Antibody variants against a Fusobacterium FMN-binding protein

The target was the FMN-binding protein from Fusobacterium: MKKIILIGLMLLWSLLSFAERKEASAMGFKDEIRVILDMQGGKIVSIEVQHRDPERVAGPAIQQLKQEILSKQSVDVDDIAGATATSQGLRQAVQKAMEK

The starting antibody Fv was: VH: EVQLVESGGGLVQPGGSLRLSCAASGFTLRGFYMNWVRQAPGKGLEWVGEILSGPLVTTTHYAESVKGRFTISRDDSKNSLYLQMNSLKTEDTAVYYCARLFLNLDPDVPEEARKDPWGQGTTVTVSS VL: DIVMTQTPLSLSVTPGQPASISCKSSQSLDNGYGIILLNWVLQKPGQSPQRLIYEASNRDSGVPDRFSGSGSGTDFTLKISRVEAEDVGVYYCMQTLTGLTFGQGTKLEIK

Here is the predicted structure of the unmutated complex.
Amino acid sequence: MKKIILIGLMLLWSLLSFAERKEASAMGFKDEIRVILDMQGGKIVSIEVQHRDPERVAGPAIQQLKQEILSKQSVDVDDIAGATATSQGLRQAVQKAMEK
Amino acid sequence: EVQLVESGGGLVQPGGSLRLSCAASGFTLRGFYMNWVRQAPGKGLEWVGEILSGPLVTTTHYAESVKGRFTISRDDSKNSLYLQMNSLKTEDTAVYYCARLFLNLDPDVPEEARKDPWGQGTTVTVSS
Amino acid sequence: DIVMTQTPLSLSVTPGQPASISCKSSQSLDNGYGIILLNWVLQKPGQSPQRLIYEASNRDSGVPDRFSGSGSGTDFTLKISRVEAEDVGVYYCMQTLTGLTFGQGTKLEIK
């Protein structure tokens, strides 16, 4: 009984430790956009974004796109009007990271 | 054709509340800074506040004169912008405009996407 | 808070003569990428505001080439090379770097 419960917890722990971090970058507006994906079971769990694009426009666009990519589990989302270069860079970086 | 149409203006007593609407057509609100701007009788333009992003993430900022009293919201399913005005003061008397703001991060932007349309305005009068 | 100071506040111009409006901001309107977030807006009598110039110097579609914008940093100018009767109204400079802040407006009238 104790050994079976411990093996079950170790198997669950092992499944959690199969979470992968994948990184890639692509050109945004005038600077690189870098993403770090936390993956579990072939799905994106979180997206961390590092960028130097103008924050007032790029920041909200990145947050919106992150949520759409996470919901759809795909980079096949529309660019944000007024921030197309940032949008394309983010989508490209996520796609490159997923392909690793 | 891009259009913005405000509604919901009227006469209200000091301390009262009023909700303005702005209906957008010819474009979707997602990804634009949408703004409320007001103009007191015989005065210049004064920014009220802004809202950006889609239905999942919302960013708002307000002029100090209205902070804590006014709230901007959006309903993307109705393609509409709202201004909730509480604790109204006589100095809030103005024509209220909604306006789209395009900030250029796009290298090859179509002409219609570069336009910053303004609505026709709706009048709010706050008096005893 | 960015303060926008506009001069003059009023102009009375004979048709065909030039006009010039100055706008000064309390801080640079460069977004760090060489994009100047300064617009010029015209409100004609009885009408809603409409943008004339974006990014300090770019004319919107349909704006006559007698309108020109210039400047950088904190000093900006709108020029009308030959004023026409249809140009009457109030001209505002407007920054879009953080929120929207307007100058006081310059009322243009025909003599």

Every structure and outcome described here came from computational prediction, and none was measured.

The first design combined heavy Y33F in CDR-H1 with light T96S in CDR-L3 (numbered sequentially along each chain), and predicted affinity was about the same. The changes removed a hydroxyl and a methyl group, respectively. Neither version of the antibody was placed reliably on the target, and the starting Fv remained the parent sequence.

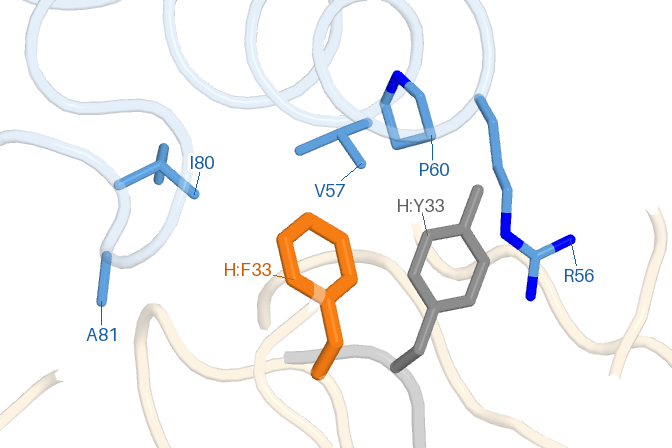
Heavy Y33F is shown with the old side chain in gray, the new one in orange, and target R56, V57, P60, I80 and A81 in blue. The close-ups each come from a single predicted structure, whose polar contacts are dashed; some don't hold up in repeat predictions, and the text doesn't count them.

With heavy L101Y and L105I, both in CDR-H3, predicted affinity fell. One leucine became a larger aromatic residue and the other an isomer that branches closer to the backbone. Either could have disturbed the loop, but there was no trustworthy pose to check this against.

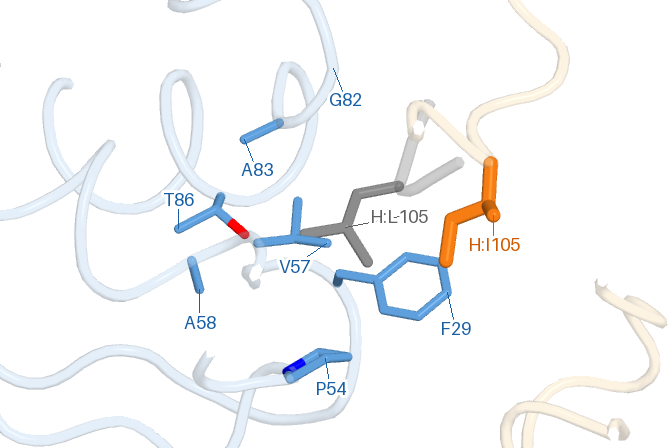
Heavy L105I is shown with target residues including F29, P54, V57 and G82.

Heavy G31P in CDR-H1, paired with heavy L105K, gave lower predicted affinity. Proline restricted a flexible backbone position, and lysine put a charge in place of a hydrocarbon. The binding geometry remained uncertain, so the cause did too.

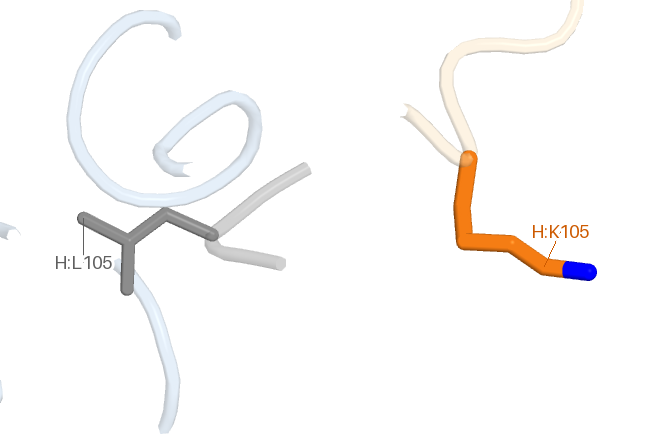
Heavy L105K is shown with the old binder laid onto the new pose and no target residue near enough to draw.

The next design carried heavy G31E and, in CDR-H2, heavy L56H, and its predicted affinity was lower. Both positions became more polar, but the modelled complex was too doubtful to say what either touched.

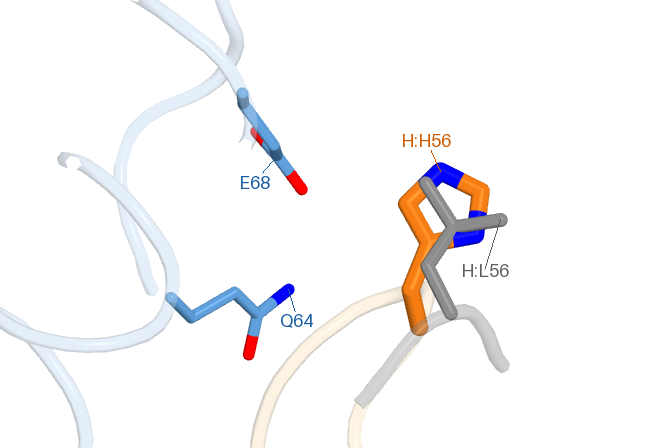
Heavy L56H appears with target Q64 and E68, the old binder superposed on the new pose.

Heavy R30N in CDR-H1 and heavy E111P in CDR-H3 left predicted affinity essentially unchanged. Two opposite charges were removed. The old residues had no dependable placement, and neither replacement made a persistent contact with the target.

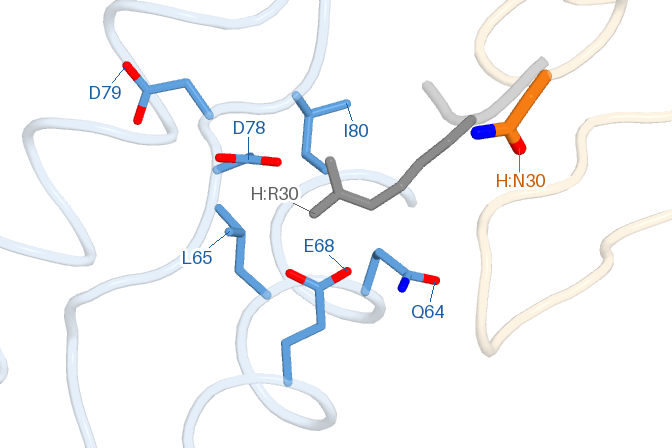
Heavy R30N is shown with target residues including Q64, E68, D78 and D79.

When heavy Y33R was tried alone, predicted affinity fell. Since phenylalanine had been tolerated in the first design, this position may have preferred an aromatic ring to a flexible, charged chain, although neither design gave a reliable pose to confirm it.

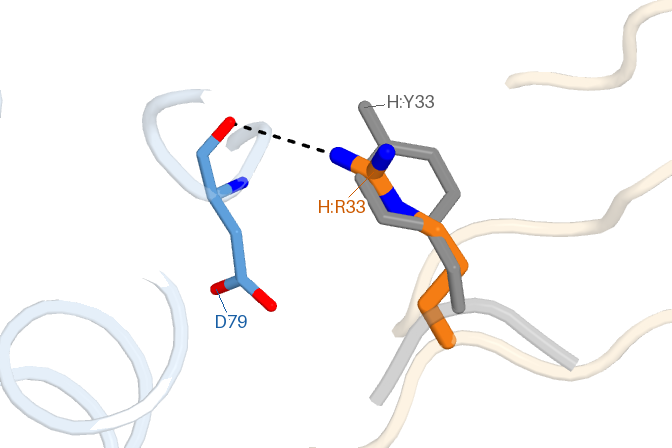
Heavy Y33R appears with target D79, the old binder laid onto the new pose.

Combining heavy L52F in CDR-H2 with light I35Y in CDR-L1 lowered predicted affinity. Both changes replaced aliphatic side chains with bulkier rings, but the uncertain structures offered no explanation. The starting Fv was still the parent sequence.

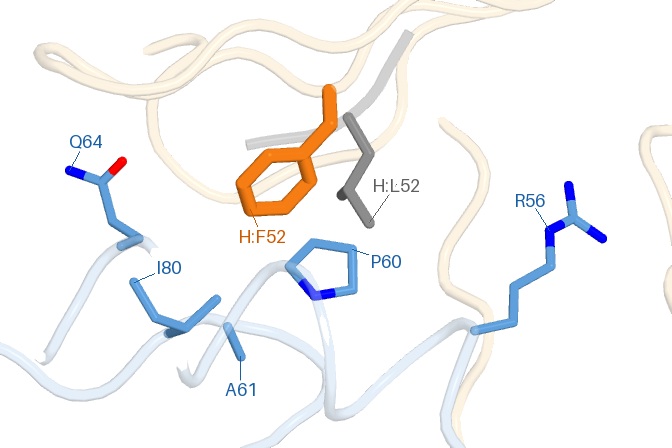
Heavy L52F is shown with target R56, P60, A61, Q64 and I80.

With heavy N104T in CDR-H3 and light N31D in CDR-L1, predicted affinity rose sharply. Unlike its parent, this design had a well-defined pose, in which heavy T104 lay against target G82 and light D31 grazed target P54, both in target loops. Glycine leaves its backbone accessible, which may have suited a compact threonine, while aspartate added a negative charge with little change in shape. The two contributions could not be separated, and both changes entered the parent sequence.

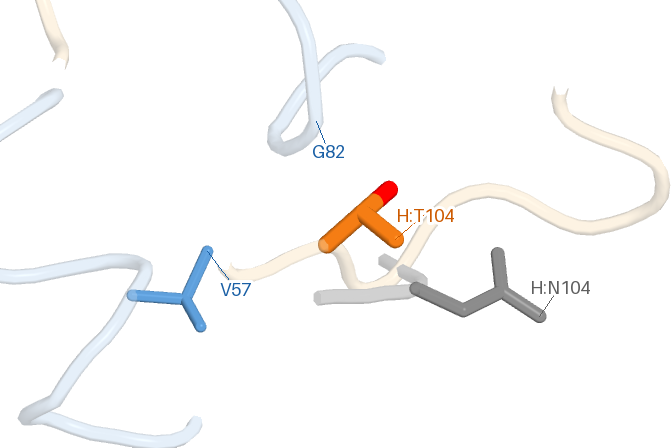
Heavy N104T is shown with target V57 and G82.

Heavy D116M, near the end of CDR-H3, gave higher predicted affinity. Neither aspartate nor methionine held a contact with the target, but the interface shifted elsewhere. Heavy P55 came to rest on target Q64, and the backbone of heavy L56 gained a hydrogen bond to that same helical residue. Meanwhile, heavy R30 lost its salt bridge to target E68, and light L97 its backbone hydrogen bond to target R56. The benefit was presumably indirect, and these exchanges did not clearly explain it. Heavy M116 was carried forward.

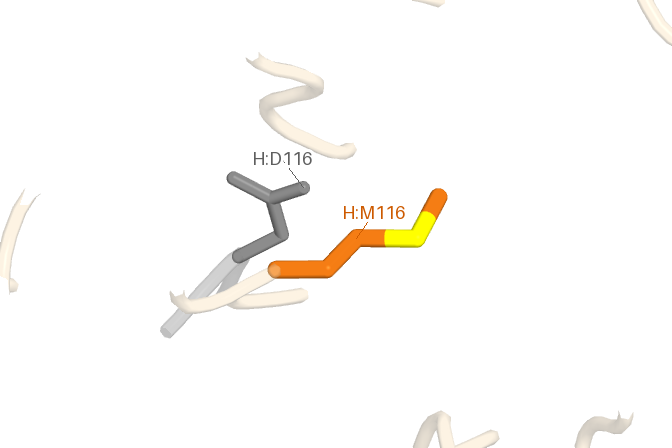
Heavy D116M is shown with the old binder superposed on the new pose and no target residue within drawing range.

Heavy G54L in CDR-H2 came together with light L37F in CDR-L1, and predicted affinity rose. The glycine had only brushed target Q64, whereas leucine packed against both P60 and Q64, a turn apart on the target helix. Light L37 had made no lasting contact, but phenylalanine reached target R56, and aromatic rings pack well against arginine. Either larger side chain could have helped by filling space at the interface.

Around them, heavy L56 gained packing on target Q64, heavy V57 traded target Q67 for Q63, and heavy T104 stopped packing on target G82. Light Y33 lost a hydrogen bond to the backbone of target R52 and made one through its own backbone to target K30. This design became the parent sequence.

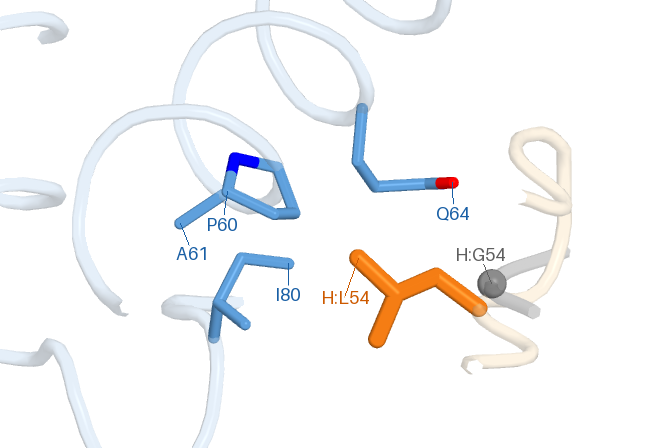
Heavy G54L is shown with target P60, A61, Q64 and I80.

Heavy L52M made no appreciable difference to predicted affinity. Methionine covered target P60 as leucine had, suggesting that either nonpolar chain suited the proline ring. The parent sequence kept leucine.

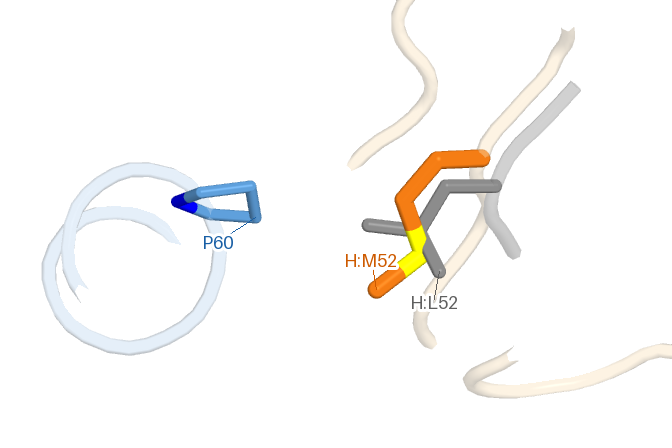
Heavy L52M appears beside target P60.

After light G99P in CDR-L3, predicted affinity held steady. The glycine backbone had hydrogen-bonded to target R56, which proline only grazed. Light F37 also lost its packing on that arginine, while light I35 gained contact with target F29, perhaps offsetting the losses. The change was not kept.

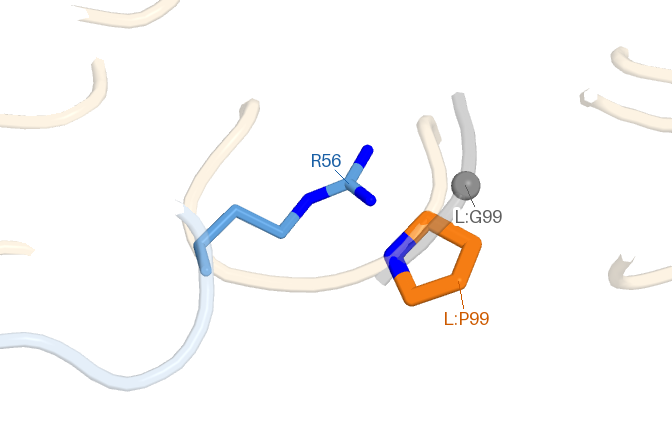
Light G99P appears beside target R56.

Heavy P55T in CDR-H2 left predicted affinity about where it was. Proline's packing on target Q64 gave way to a hydrogen bond from the threonine backbone, and light Y33 regained its bond to the backbone of target R52. The two arrangements appeared to serve equally well, and proline stayed.

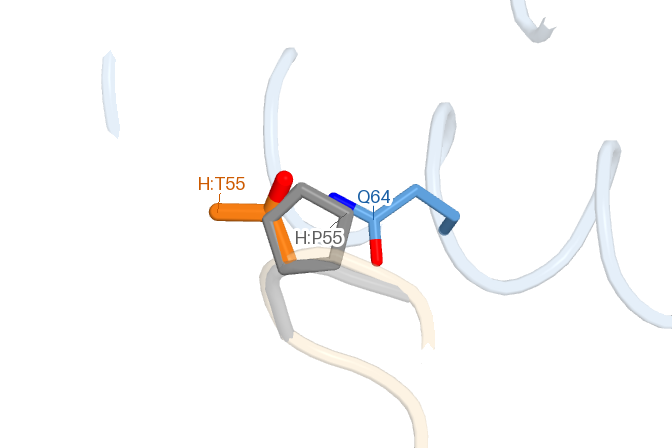
Heavy P55T is shown with target Q64.

For the design with heavy L103I and T104Q in CDR-H3, predicted affinity was lower. Isoleucine kept leucine's packing on target R56 and also reached target V57. Threonine had hydrogen-bonded to the backbone of target G82, whereas the longer glutamine merely rested against that residue. Losing this bond was a plausible cause, though isoleucine's different branching could also have contributed. Both changes were dropped.

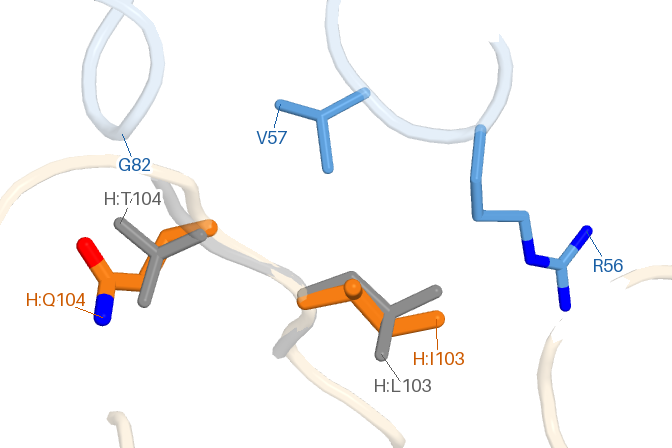
Heavy L103I and T104Q are shown with target R56, V57 and G82.

With heavy L56Y, predicted affinity was similar to that of the parent sequence. Tyrosine preserved leucine's backbone hydrogen bond to target Q64 and its packing along target Q64, Q67 and E68. It added a hydrogen bond to target S71, while light Y33 gained one to the backbone of target R52. These bonds may have done little more than replace bonds to water, and leucine was retained.

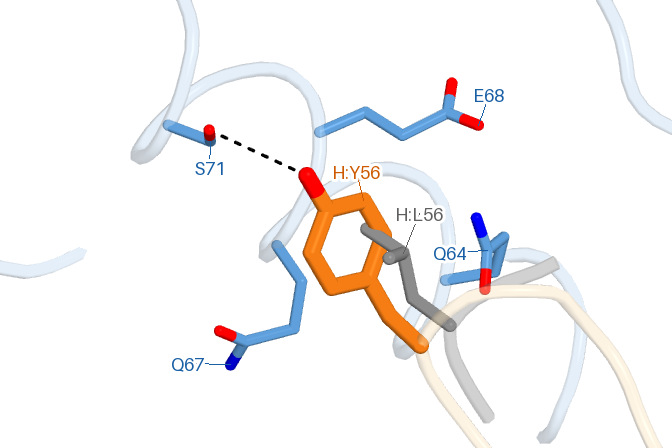
Heavy L56Y is shown with target Q64, Q67, E68 and S71.

Heavy V109A and K115E, both in CDR-H3, scarcely moved predicted affinity. Neither position engaged the target consistently before or after, which probably explained the tolerance for a smaller side chain and a reversed charge. Heavy T104 recovered its packing on target G82, but the parent sequence stood.

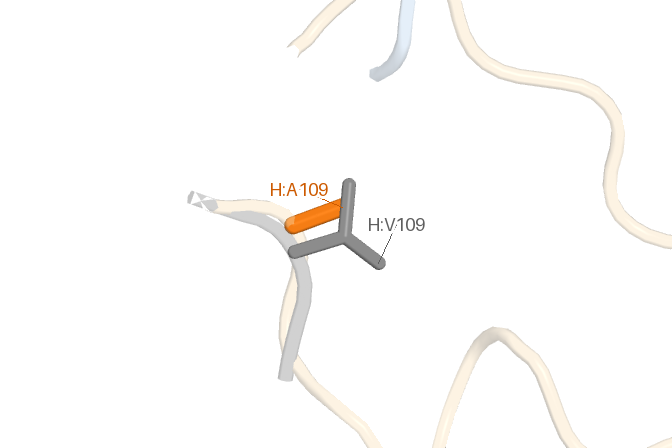
Heavy V109A is shown with no target residue close enough to draw.

Light Y33K and F37Y were combined in CDR-L1, and predicted affinity stayed level. Light Y33 had packed on target F29, K30 and P54 and hydrogen-bonded to target D31. Lysine kept the P54 contact and the backbone hydrogen bond to K30, formed a salt bridge with target D31, and both packed on target R52 and bonded to its backbone. These gains may have balanced the lost aromatic packing. Light Y37 lay against target R56 as phenylalanine had. Neither change was adopted.

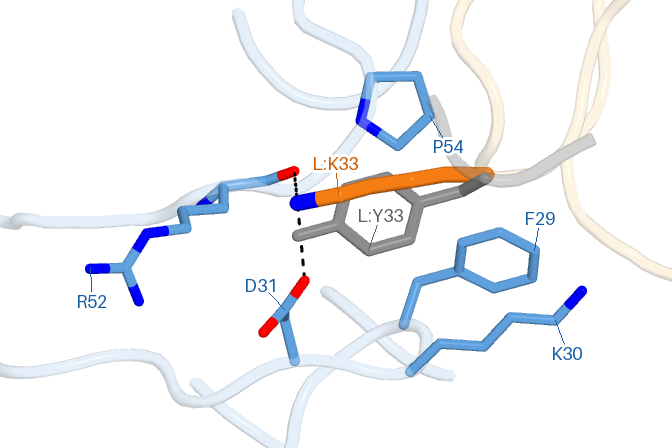
Light Y33K is shown with target F29, K30, D31, R52 and P54.

Heavy P55N with light Y33Q produced no clear change in predicted affinity. Like threonine before it, asparagine exchanged packing on target Q64 for a backbone hydrogen bond. Glutamine gave up the tyrosine's packing and hydrogen bonds and only skimmed target F29, K30, D31, R52 and P54. Those interactions may have mattered less than they appeared to, unless the heavy change compensated. The parent sequence was retained.

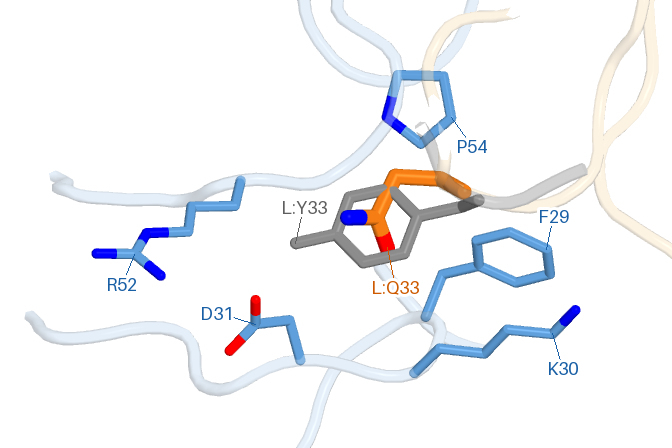
Light Y33Q appears among target F29, K30, D31, R52 and P54.

The best design overall carried heavy G54L, N104T and D116M with light N31D and L37F, and had a confidently modelled interface and far higher predicted affinity than the start: VH: EVQLVESGGGLVQPGGSLRLSCAASGFTLRGFYMNWVRQAPGKGLEWVGEILSLPLVTTTHYAESVKGRFTISRDDSKNSLYLQMNSLKTEDTAVYYCARLFLTLDPDVPEEARKMPWGQGTTVTVSS VL: DIVMTQTPLSLSVTPGQPASISCKSSQSLDDGYGIIFLNWVLQKPGQSPQRLIYEASNRDSGVPDRFSGSGSGTDFTLKISRVEAEDVGVYYCMQTLTGLTFGQGTKLEIK

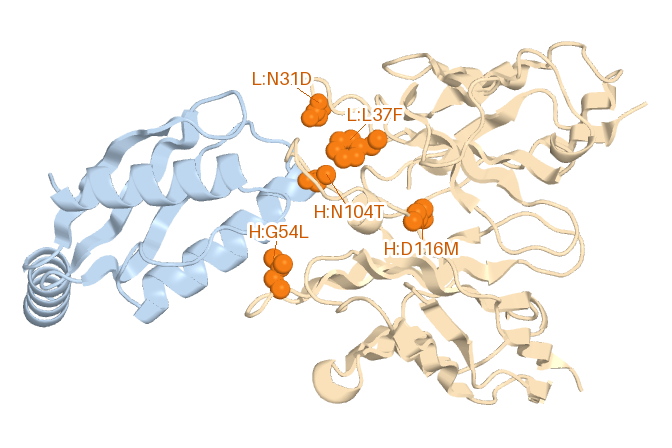
The final complex is shown with the target in pale blue, the binder in pale orange, and side chains that differ from the start as orange spheres.

Taken together, the predictions favored a binder that engaged three parts of this target. Target R56 was surrounded by a salt bridge from heavy E50, packing from heavy Y33, heavy L103 and light F37, and backbone hydrogen bonds from light T96 and G99, pointing to an acid backed by aromatic and aliphatic side chains. The target helix from P60 to E68 was covered by nonpolar heavy L52, L54, P55, L56 and V57, with backbone hydrogen bonds to target Q64. The region around target G82 and T84 took hydrogen bonds from short polar residues, heavy T104 and D106, alongside hydrophobic heavy F102 and L105. Light D31 and heavy M116 also belonged to the favored sequence, though their roles were less clear.

Predicted affinity tolerated methionine at heavy 52, threonine or asparagine at heavy 55, tyrosine at heavy 56, proline at light 99, and lysine or glutamine at light 33, so not every contact was essential. The predictions argued against arginine at heavy 33 and against isoleucine and glutamine together at heavy 103 and 104. More tentatively, since the changes came in pairs and without reliable poses, they disfavored the designs that replaced heavy G31 or L105, or put rings at both heavy 52 and light 35.